# A minibinder against a DUF1476 protein, mutation by mutation

Our starting design is a helical minibinder of 89 residues that lays its fourth helix along the target, a DUF1476 domain-containing protein from Pseudomonadota.

Target: MSSFDDRKKGFEGKFAHDEEAIFKINAKRNKLLGEWVADKLKKTDKDKEDYILEVIKSDMVEPGDEDVFRKIKNDLLQAGFENIDEEIKNKMNELMEAAKKAFS

Starting design: SREQLRRGQRILRSLRRLQRNYDEREQERLKRQLMRLVRELGVGEEVMERLERLERRLREAGGEERREVIEEIIEIMIKATIAAIILLQ

Predicted structure:
């Protein structure tokens, strides 16, 4: 009896239904965020798609805001933007709400 | 593409079934399907590296640790599949 199937509850501890929904929302937020940053960086077409992919990829396996915030902040600083922390945080919050609405 | 989106959705449904009733052969089959899809999308290398590390741990694991590693493998596969679906929409 100690096979994998008598513990659906044990496996639920790592990726429960609610955690999957949260991951979906975060992945959508990161796509929207990548679109916004790509537009600020004047990327279009394939370059924009590649950038969006990089943003999604930065958070794909390990969810959380810190890695994605750091990535886009660095990209914007490198492009010459200044004093961007608050703008990024505000946009991340705005796009989180948009992502939640997309799945409601 | 729409065909890729449908493939991702089928993989996700199958991973949810695998999560409820684990089968090592089915995990390997779904891993191959997932890796084909994510390579087509350009996101496969990080997923592969993480899975390889977990699979090495799985070969050494027993008891509760084995269960935990299997859960993490399935979780990463589900997350990668969801990310692929989001990218394709």
């Amino acid at each position: 009896m100690s096979s994998f199937d008598d513990r659906k509850k044990g496996f639920e501890g790592k990726f429960a239904h609610d955690e999957e929904a949260i991951f979906k929302i975060n992945a959508k937020r990161n796509k929207l965020l990548g679109e916004w940053v790509a537009d600020k960086l004047k990327k279009t077409d394939k370059d924009k798609e590649d950038y969006i992919l990089e943003v999604i990829k930065s958070d794909m396996v390990e969810p959380g805001d810190e890695d994605v915030f750091r990535k886009i902040k660095n990209d914007l600083l490198q492009a010459g933007f200044e004093n961007i922390d608050e703008e990024i945080k505000n946009k991340m919050n705005e796009l989180m709400e948009a992502a939640k609405k997309a799945f409601s | 593409s729409r065909e890729q989106l449908r493939r991702g959705q089928r993989i996700l449904r199958s991973l949810r079934r695998l999560q409820r009733n684990y089968d090592e052969r089915e995990q390997e089959r779904l891993k191959r399907q997932l890796m084909r899809l994510v390579r087509e999308l350009g996101v496969g290398e990080e997923v592969m590296e993480r899975l390889e590390r977990l699979e090495r741990r799985l070969r050494e694991a027993g008891g509760e640790e084995r269960r935990e590693v299997i859960e993490e493998i399935i979780e990463i596969m589900i997350k990668a599949t969801i990310a692929a679906i989001i990218l394709l929409q």

Along that helix, binder R67, I70 and E71 meet target F11, while binder E75, I78 and K79 gather around target F15. Further on, binder I82 rests against target E20, F23 and K24, and binder I86 against target A27 and K31. From the first helix, binder R16 forms a salt bridge with target E20; from the third, binder V43 touches target L53 and K57.

All the structures and binding effects we discuss are predictions, and none is measured. Each variant carries one binder mutation and is compared with the incumbent, the best design so far.

## E75->R

Our model estimates that E75->R leaves binding about unchanged. The glutamate leans on target F15, whereas arginine forms a salt bridge with target E19. The exchange appears to be even, so we keep the starting design.

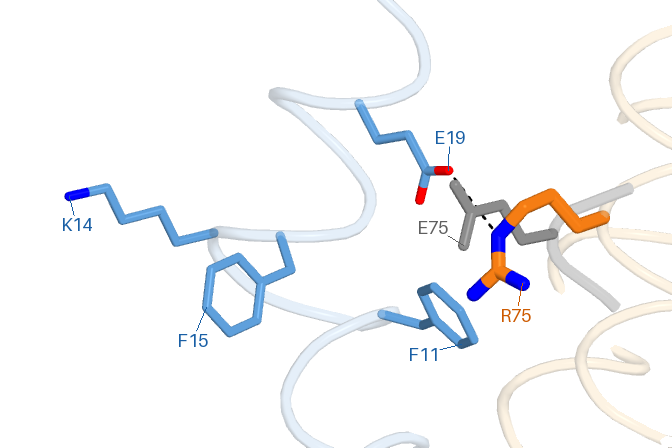
E75->R near target F11, K14, F15 and E19, with the old side chain gray, the new one orange and target residues blue. Throughout, dashed lines are the polar contacts of just the one model drawn; a bond that most other predictions lack is treated as absent in the text.

## I78->M

Carrying I78->M, the binder is predicted to hold the target more strongly, and it becomes the incumbent. Isoleucine sits against target F15, while the longer, flexible methionine only grazes target E20. These contacts alone do not explain the gain.

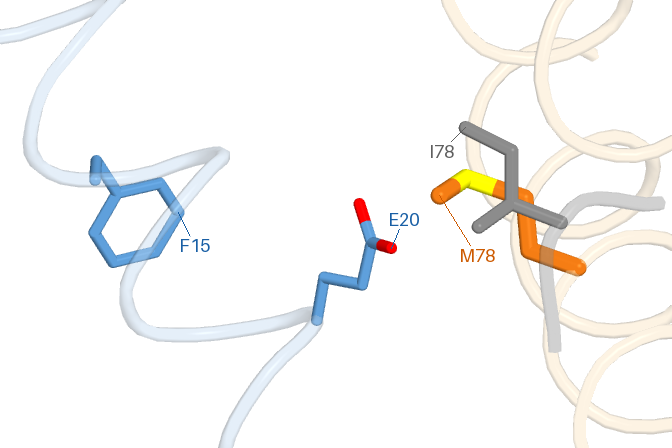
I78->M with target F15 and E20.

## I82->M

For this binder, I82->M is expected to hinder binding severely. Isoleucine nestles against target F23 and K24; with methionine, the binder cannot be placed reliably. This site may need a compact, branched side chain.

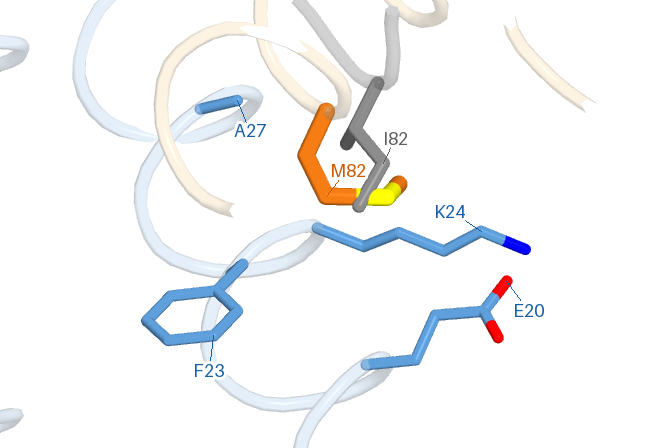
I82->M with target E20, F23, K24 and A27.

## L12->F

Consider L12->F, in the first helix. Predicted affinity falls far below the incumbent's. Leucine only brushes target E20 and K24, yet phenylalanine leaves no convincing bound arrangement. Perhaps the ring is too bulky for this edge of the interface.

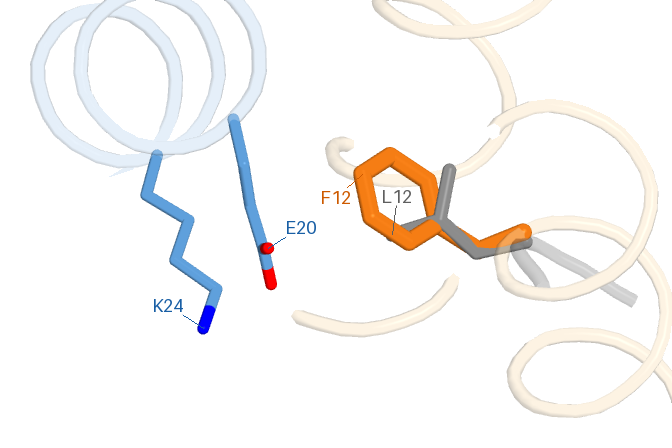
L12->F with target E20 and K24.

## E75->R alongside M78

Our prediction places E75->R, now in the presence of binder M78, above the incumbent, and we carry it forward. In this background, the glutamate lies against target F23 and near the like charge of target E19. Arginine touches both and turns that likely repulsion into a salt bridge.

Binder M78 also settles onto target E20 and F23, and binder L12 onto target E20, although binder E46 loses its salt bridge to target K57. Notice that the same mutation can fare differently once its neighbors change.

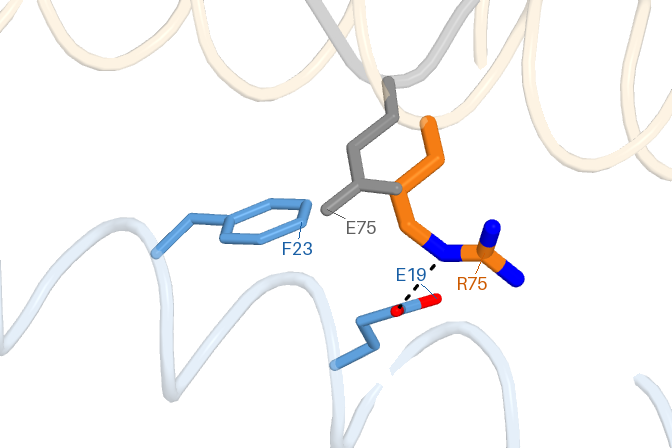
E75->R with target E19 and F23.

## K79->A

Introducing K79->A probably lowers the computed affinity, so lysine stays. It lies along target F23 and M60 and donates a hydrogen bond to the backbone of that methionine, in a loop. Alanine reaches only target F23, and a new contact between binder I76 and target V61 seems not to compensate.

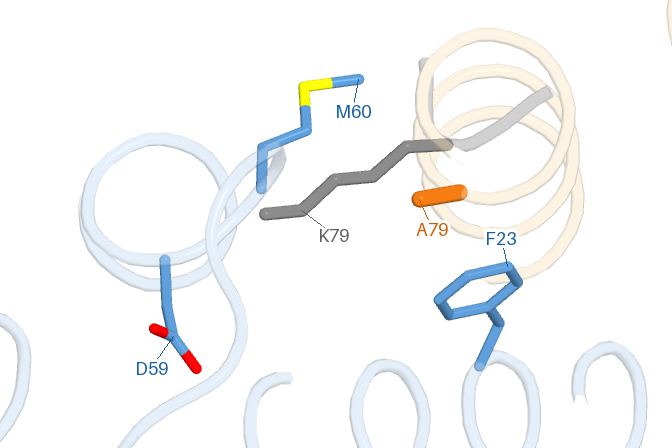
K79->A with target F23, D59 and M60.

## G8->A

We estimate that G8->A makes little difference to binding. Alanine generally suits a helix better than glycine, but neither keeps a contact with the target from this spot in the first helix. The incumbent stands.

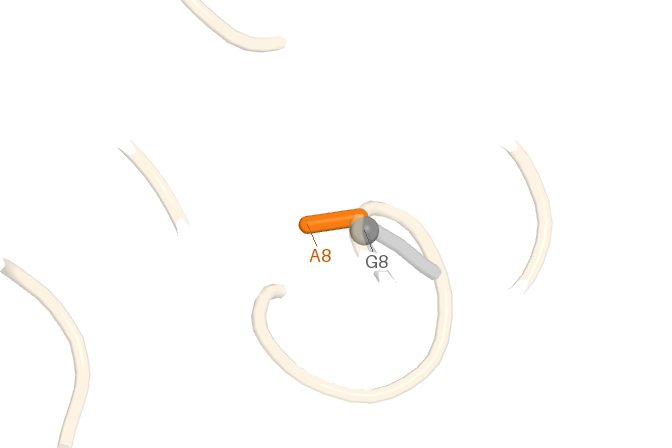
G8->A, with no target residue near enough to draw.

## K79->D

With K79->D, the modelled interaction is far weaker than the incumbent's, and no dependable placement emerges. Aspartate lacks lysine's reach across target F23 and M60 and cannot donate its hydrogen bond. Its negative charge may also be unwelcome near target D59.

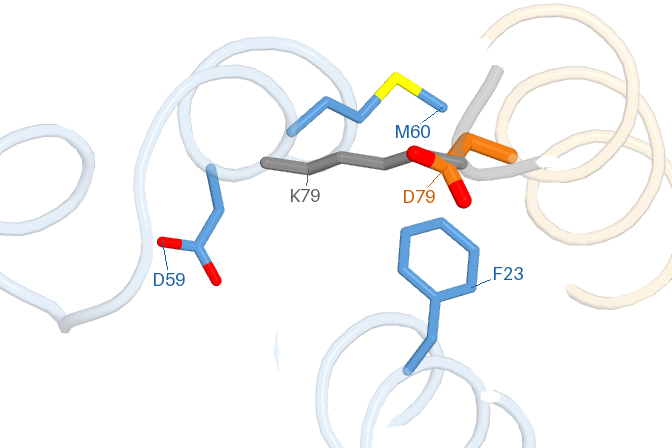
K79->D with target F23, D59 and M60.

## L12->V

L12->V is predicted to hinder binding greatly. Valine loses leucine's contact with target E20, and the binder shifts. Binder R16 moves its salt bridge from target E20 to E19, and binder R75 no longer nestles against target E19. Binder Q9 gains a hydrogen bond to target E20 and binder R50 meets target V61, apparently without repaying the cost.

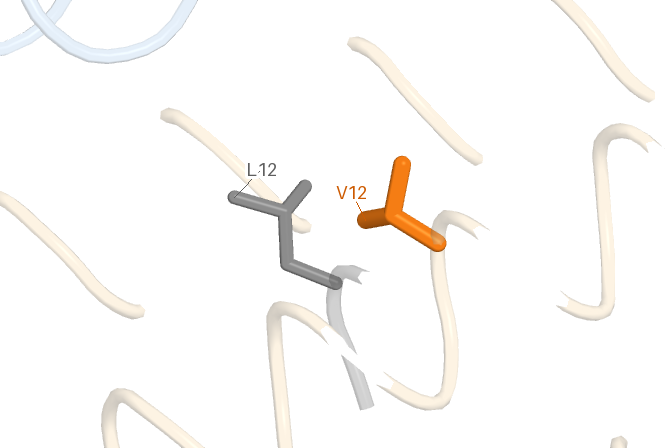
L12->V, with the old binder overlaid on the new pose and no target residue near enough to draw.

## I82->Q

Now take I82->Q. Relative to the incumbent, expected affinity is lowered. Glutamine keeps touching target F23 and K24 and hydrogen-bonds to target E20, but binder L12 loses its contact with that glutamate. A partly buried amide may cost more than its hydrogen bond returns.

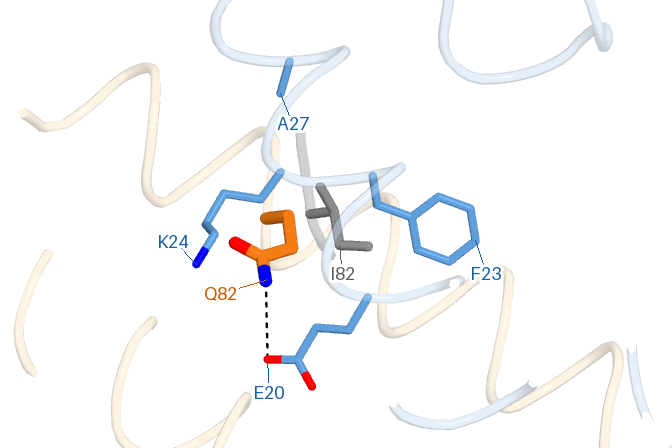
I82->Q with target E20, F23, K24 and A27.

## E49->R

The prediction puts E49->R about level with the incumbent. Neither side chain engages the target consistently from this third-helix position, which may be why reversing the charge matters so little. We keep glutamate.

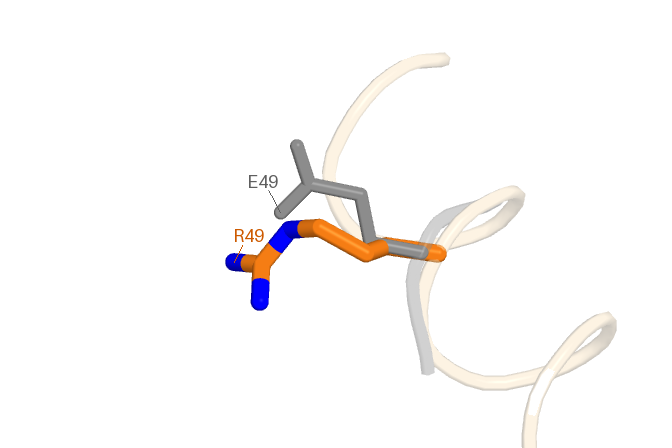
E49->R, with no target residue close enough to show.

## V43->F

Introducing V43->F raises predicted affinity and gives us a new incumbent. Phenylalanine keeps valine's contacts with target L53 and K57 and extends to target M60, plausibly covering more of this largely nonpolar patch. Nearby, binder E46 regains its salt bridge with target K57 and also touches target M60.

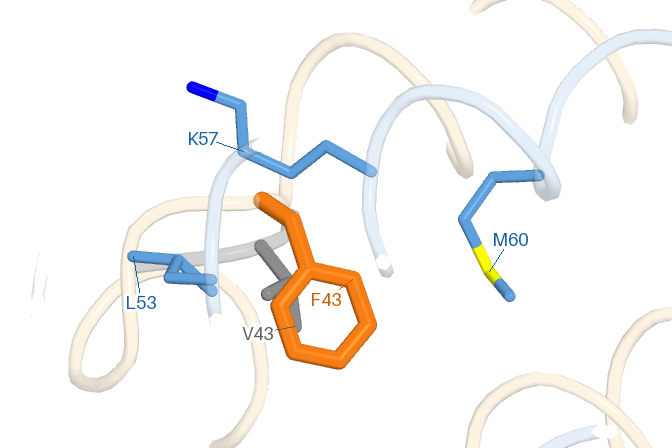
V43->F with target L53, K57 and M60.

## L41->R

Our model estimates that L41->R diminishes binding. From the second helix, both side chains merely skim target L53, though binder E46 loses touch with target M60. The contacts offer no clear explanation; a charge here might disturb the binder's own packing.

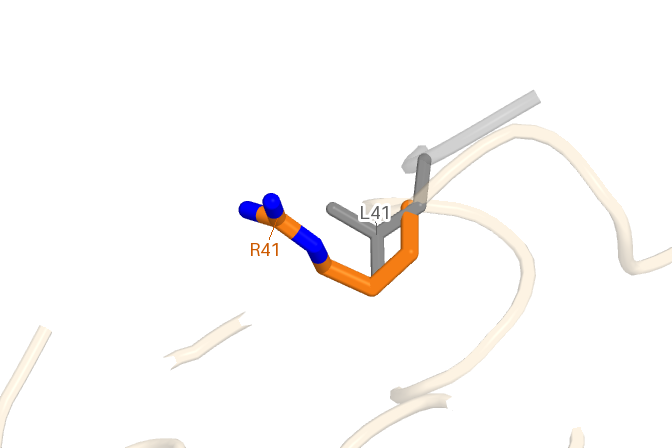
L41->R, with no target residue near enough to draw.

## M78->I

Carrying the reversion M78->I, the binder forms a much weaker predicted interaction. Methionine now lies against target E20 and F23, whereas isoleucine hardly reaches that ring. Binder E46 also parts from target M60. Methionine's length seems to matter in the interface as it now sits, and we retain it.

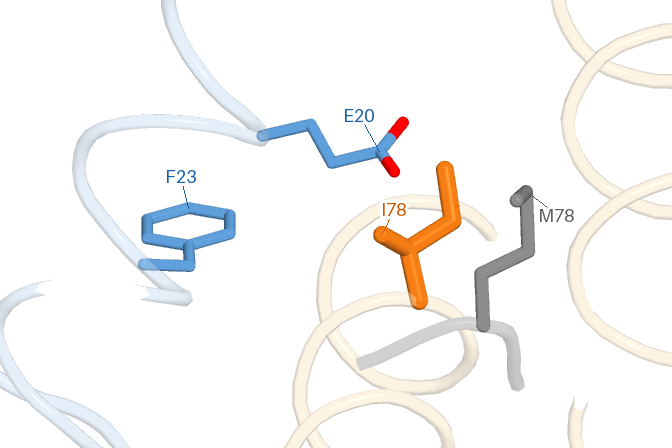
M78->I with target E20 and F23.

## E46->A

For this binder, E46->A is computed to be roughly neutral. Glutamate touches target K57, M60 and V61 and pairs with the lysine's charge; alanine keeps only target M60. Salt bridges open to water often contribute little, which may apply here. The incumbent stays.

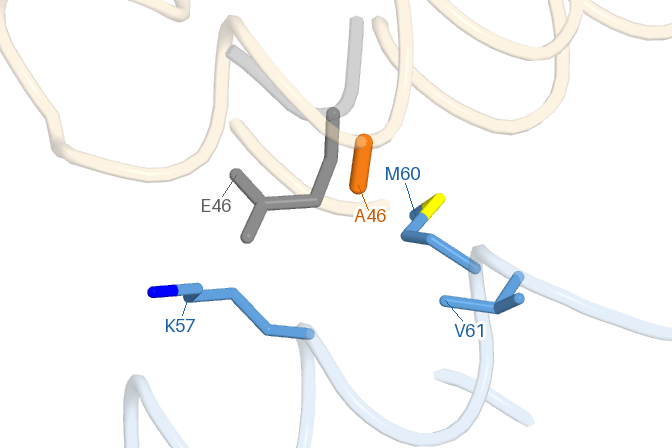
E46->A with target K57, M60 and V61.

## I76->Y

Consider I76->Y, in the fourth helix. Predicted affinity is raised, and this variant becomes the incumbent. Isoleucine has no lasting target contact, but tyrosine rests against target M60 and hydrogen-bonds to its backbone. A ring tipped with a hydroxyl seems well suited to a loop offering both nonpolar surface and free backbone groups. Meanwhile, binder E49 meets target V61, while binder E46 and R50 let go of target M60.

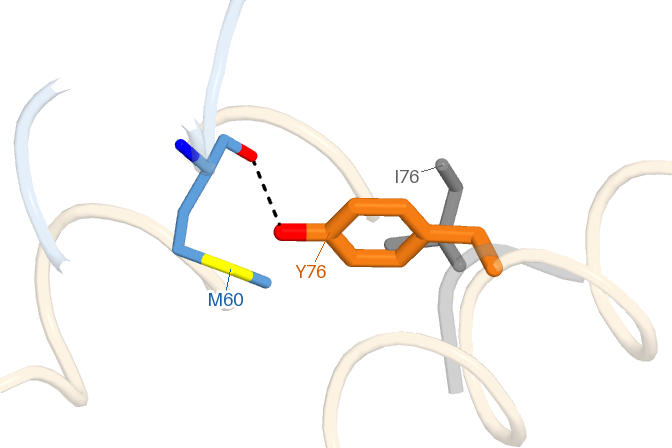
I76->Y with target M60.

## L12->A

The calculation places L12->A about level with the incumbent, so leucine stays. Here it only grazes target E20, and alanine makes no sustained contact. The trouble with phenylalanine and valine may therefore lie in bulk or branching near the backbone, although those mutations belong to earlier incumbents. Elsewhere, binder Q89 gains a backbone hydrogen bond with target K31.

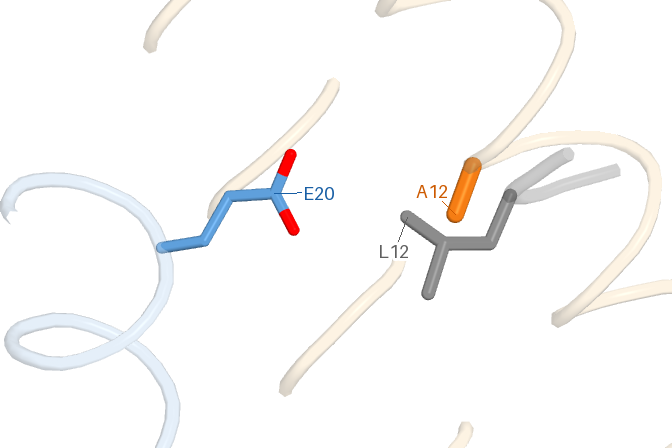
L12->A with target E20.

## E49->F

Introducing E49->F keeps the expected affinity about where it is. Both side chains lean on target V61, and the ring finds no additional partner. We do not carry it forward.

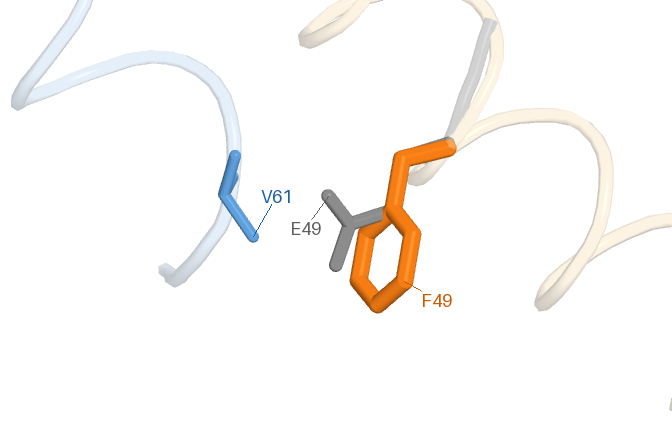
E49->F with target V61.

## Q89->N

Our model estimates that Q89->N leaves binding essentially unchanged. At the binder's tail, either amide only brushes target K31, so there seems little to gain or lose by shortening it. Glutamine stays.

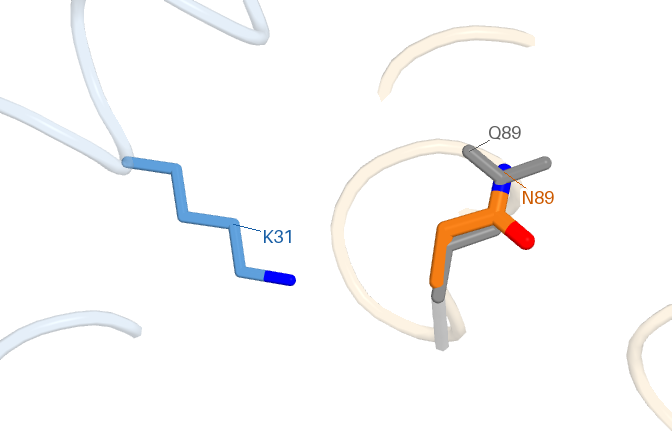
Q89->N with target K31.

## V43->F + E75->R + I76->Y + I78->M

The best design of the series combines these four mutations. It is predicted to bind far better than the start, with a confidently modelled interface.

Final design: SREQLRRGQRILRSLRRLQRNYDEREQERLKRQLMRLVRELGFGEEVMERLERLERRLREAGGEERREVIEEIIRYMMKATIAAIILLQ

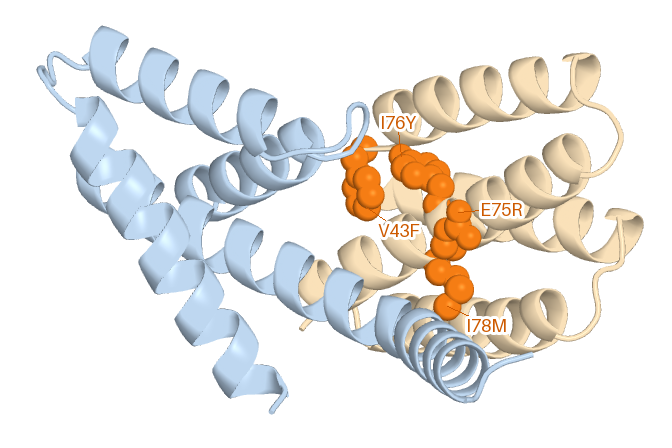
The whole final complex, with the target pale blue, the binder pale orange and the side chains that differ from the start as orange spheres.

So what does this target want? The predictions favor a fourth helix that covers target F23 and its neighbors, with a long, flexible methionine at binder position 78 and a branched, nonpolar isoleucine at 82. With that methionine present, they favor arginine at 75, opposite target E19. Around target M60, they favor reach: phenylalanine at binder position 43, tyrosine at 76 and probably lysine at 79, the last two hydrogen-bonding to the target's backbone. Binder R16 and R53 add salt bridges, and binder I86 and L87 add nonpolar contact, though no variant tests them.

The predictions argue against aspartate at binder position 79, isoleucine at 78, methionine or glutamine at 82, phenylalanine or valine at 12, and arginine at 41. They are largely indifferent to the mutations tried at 8, 46, 49 and 89.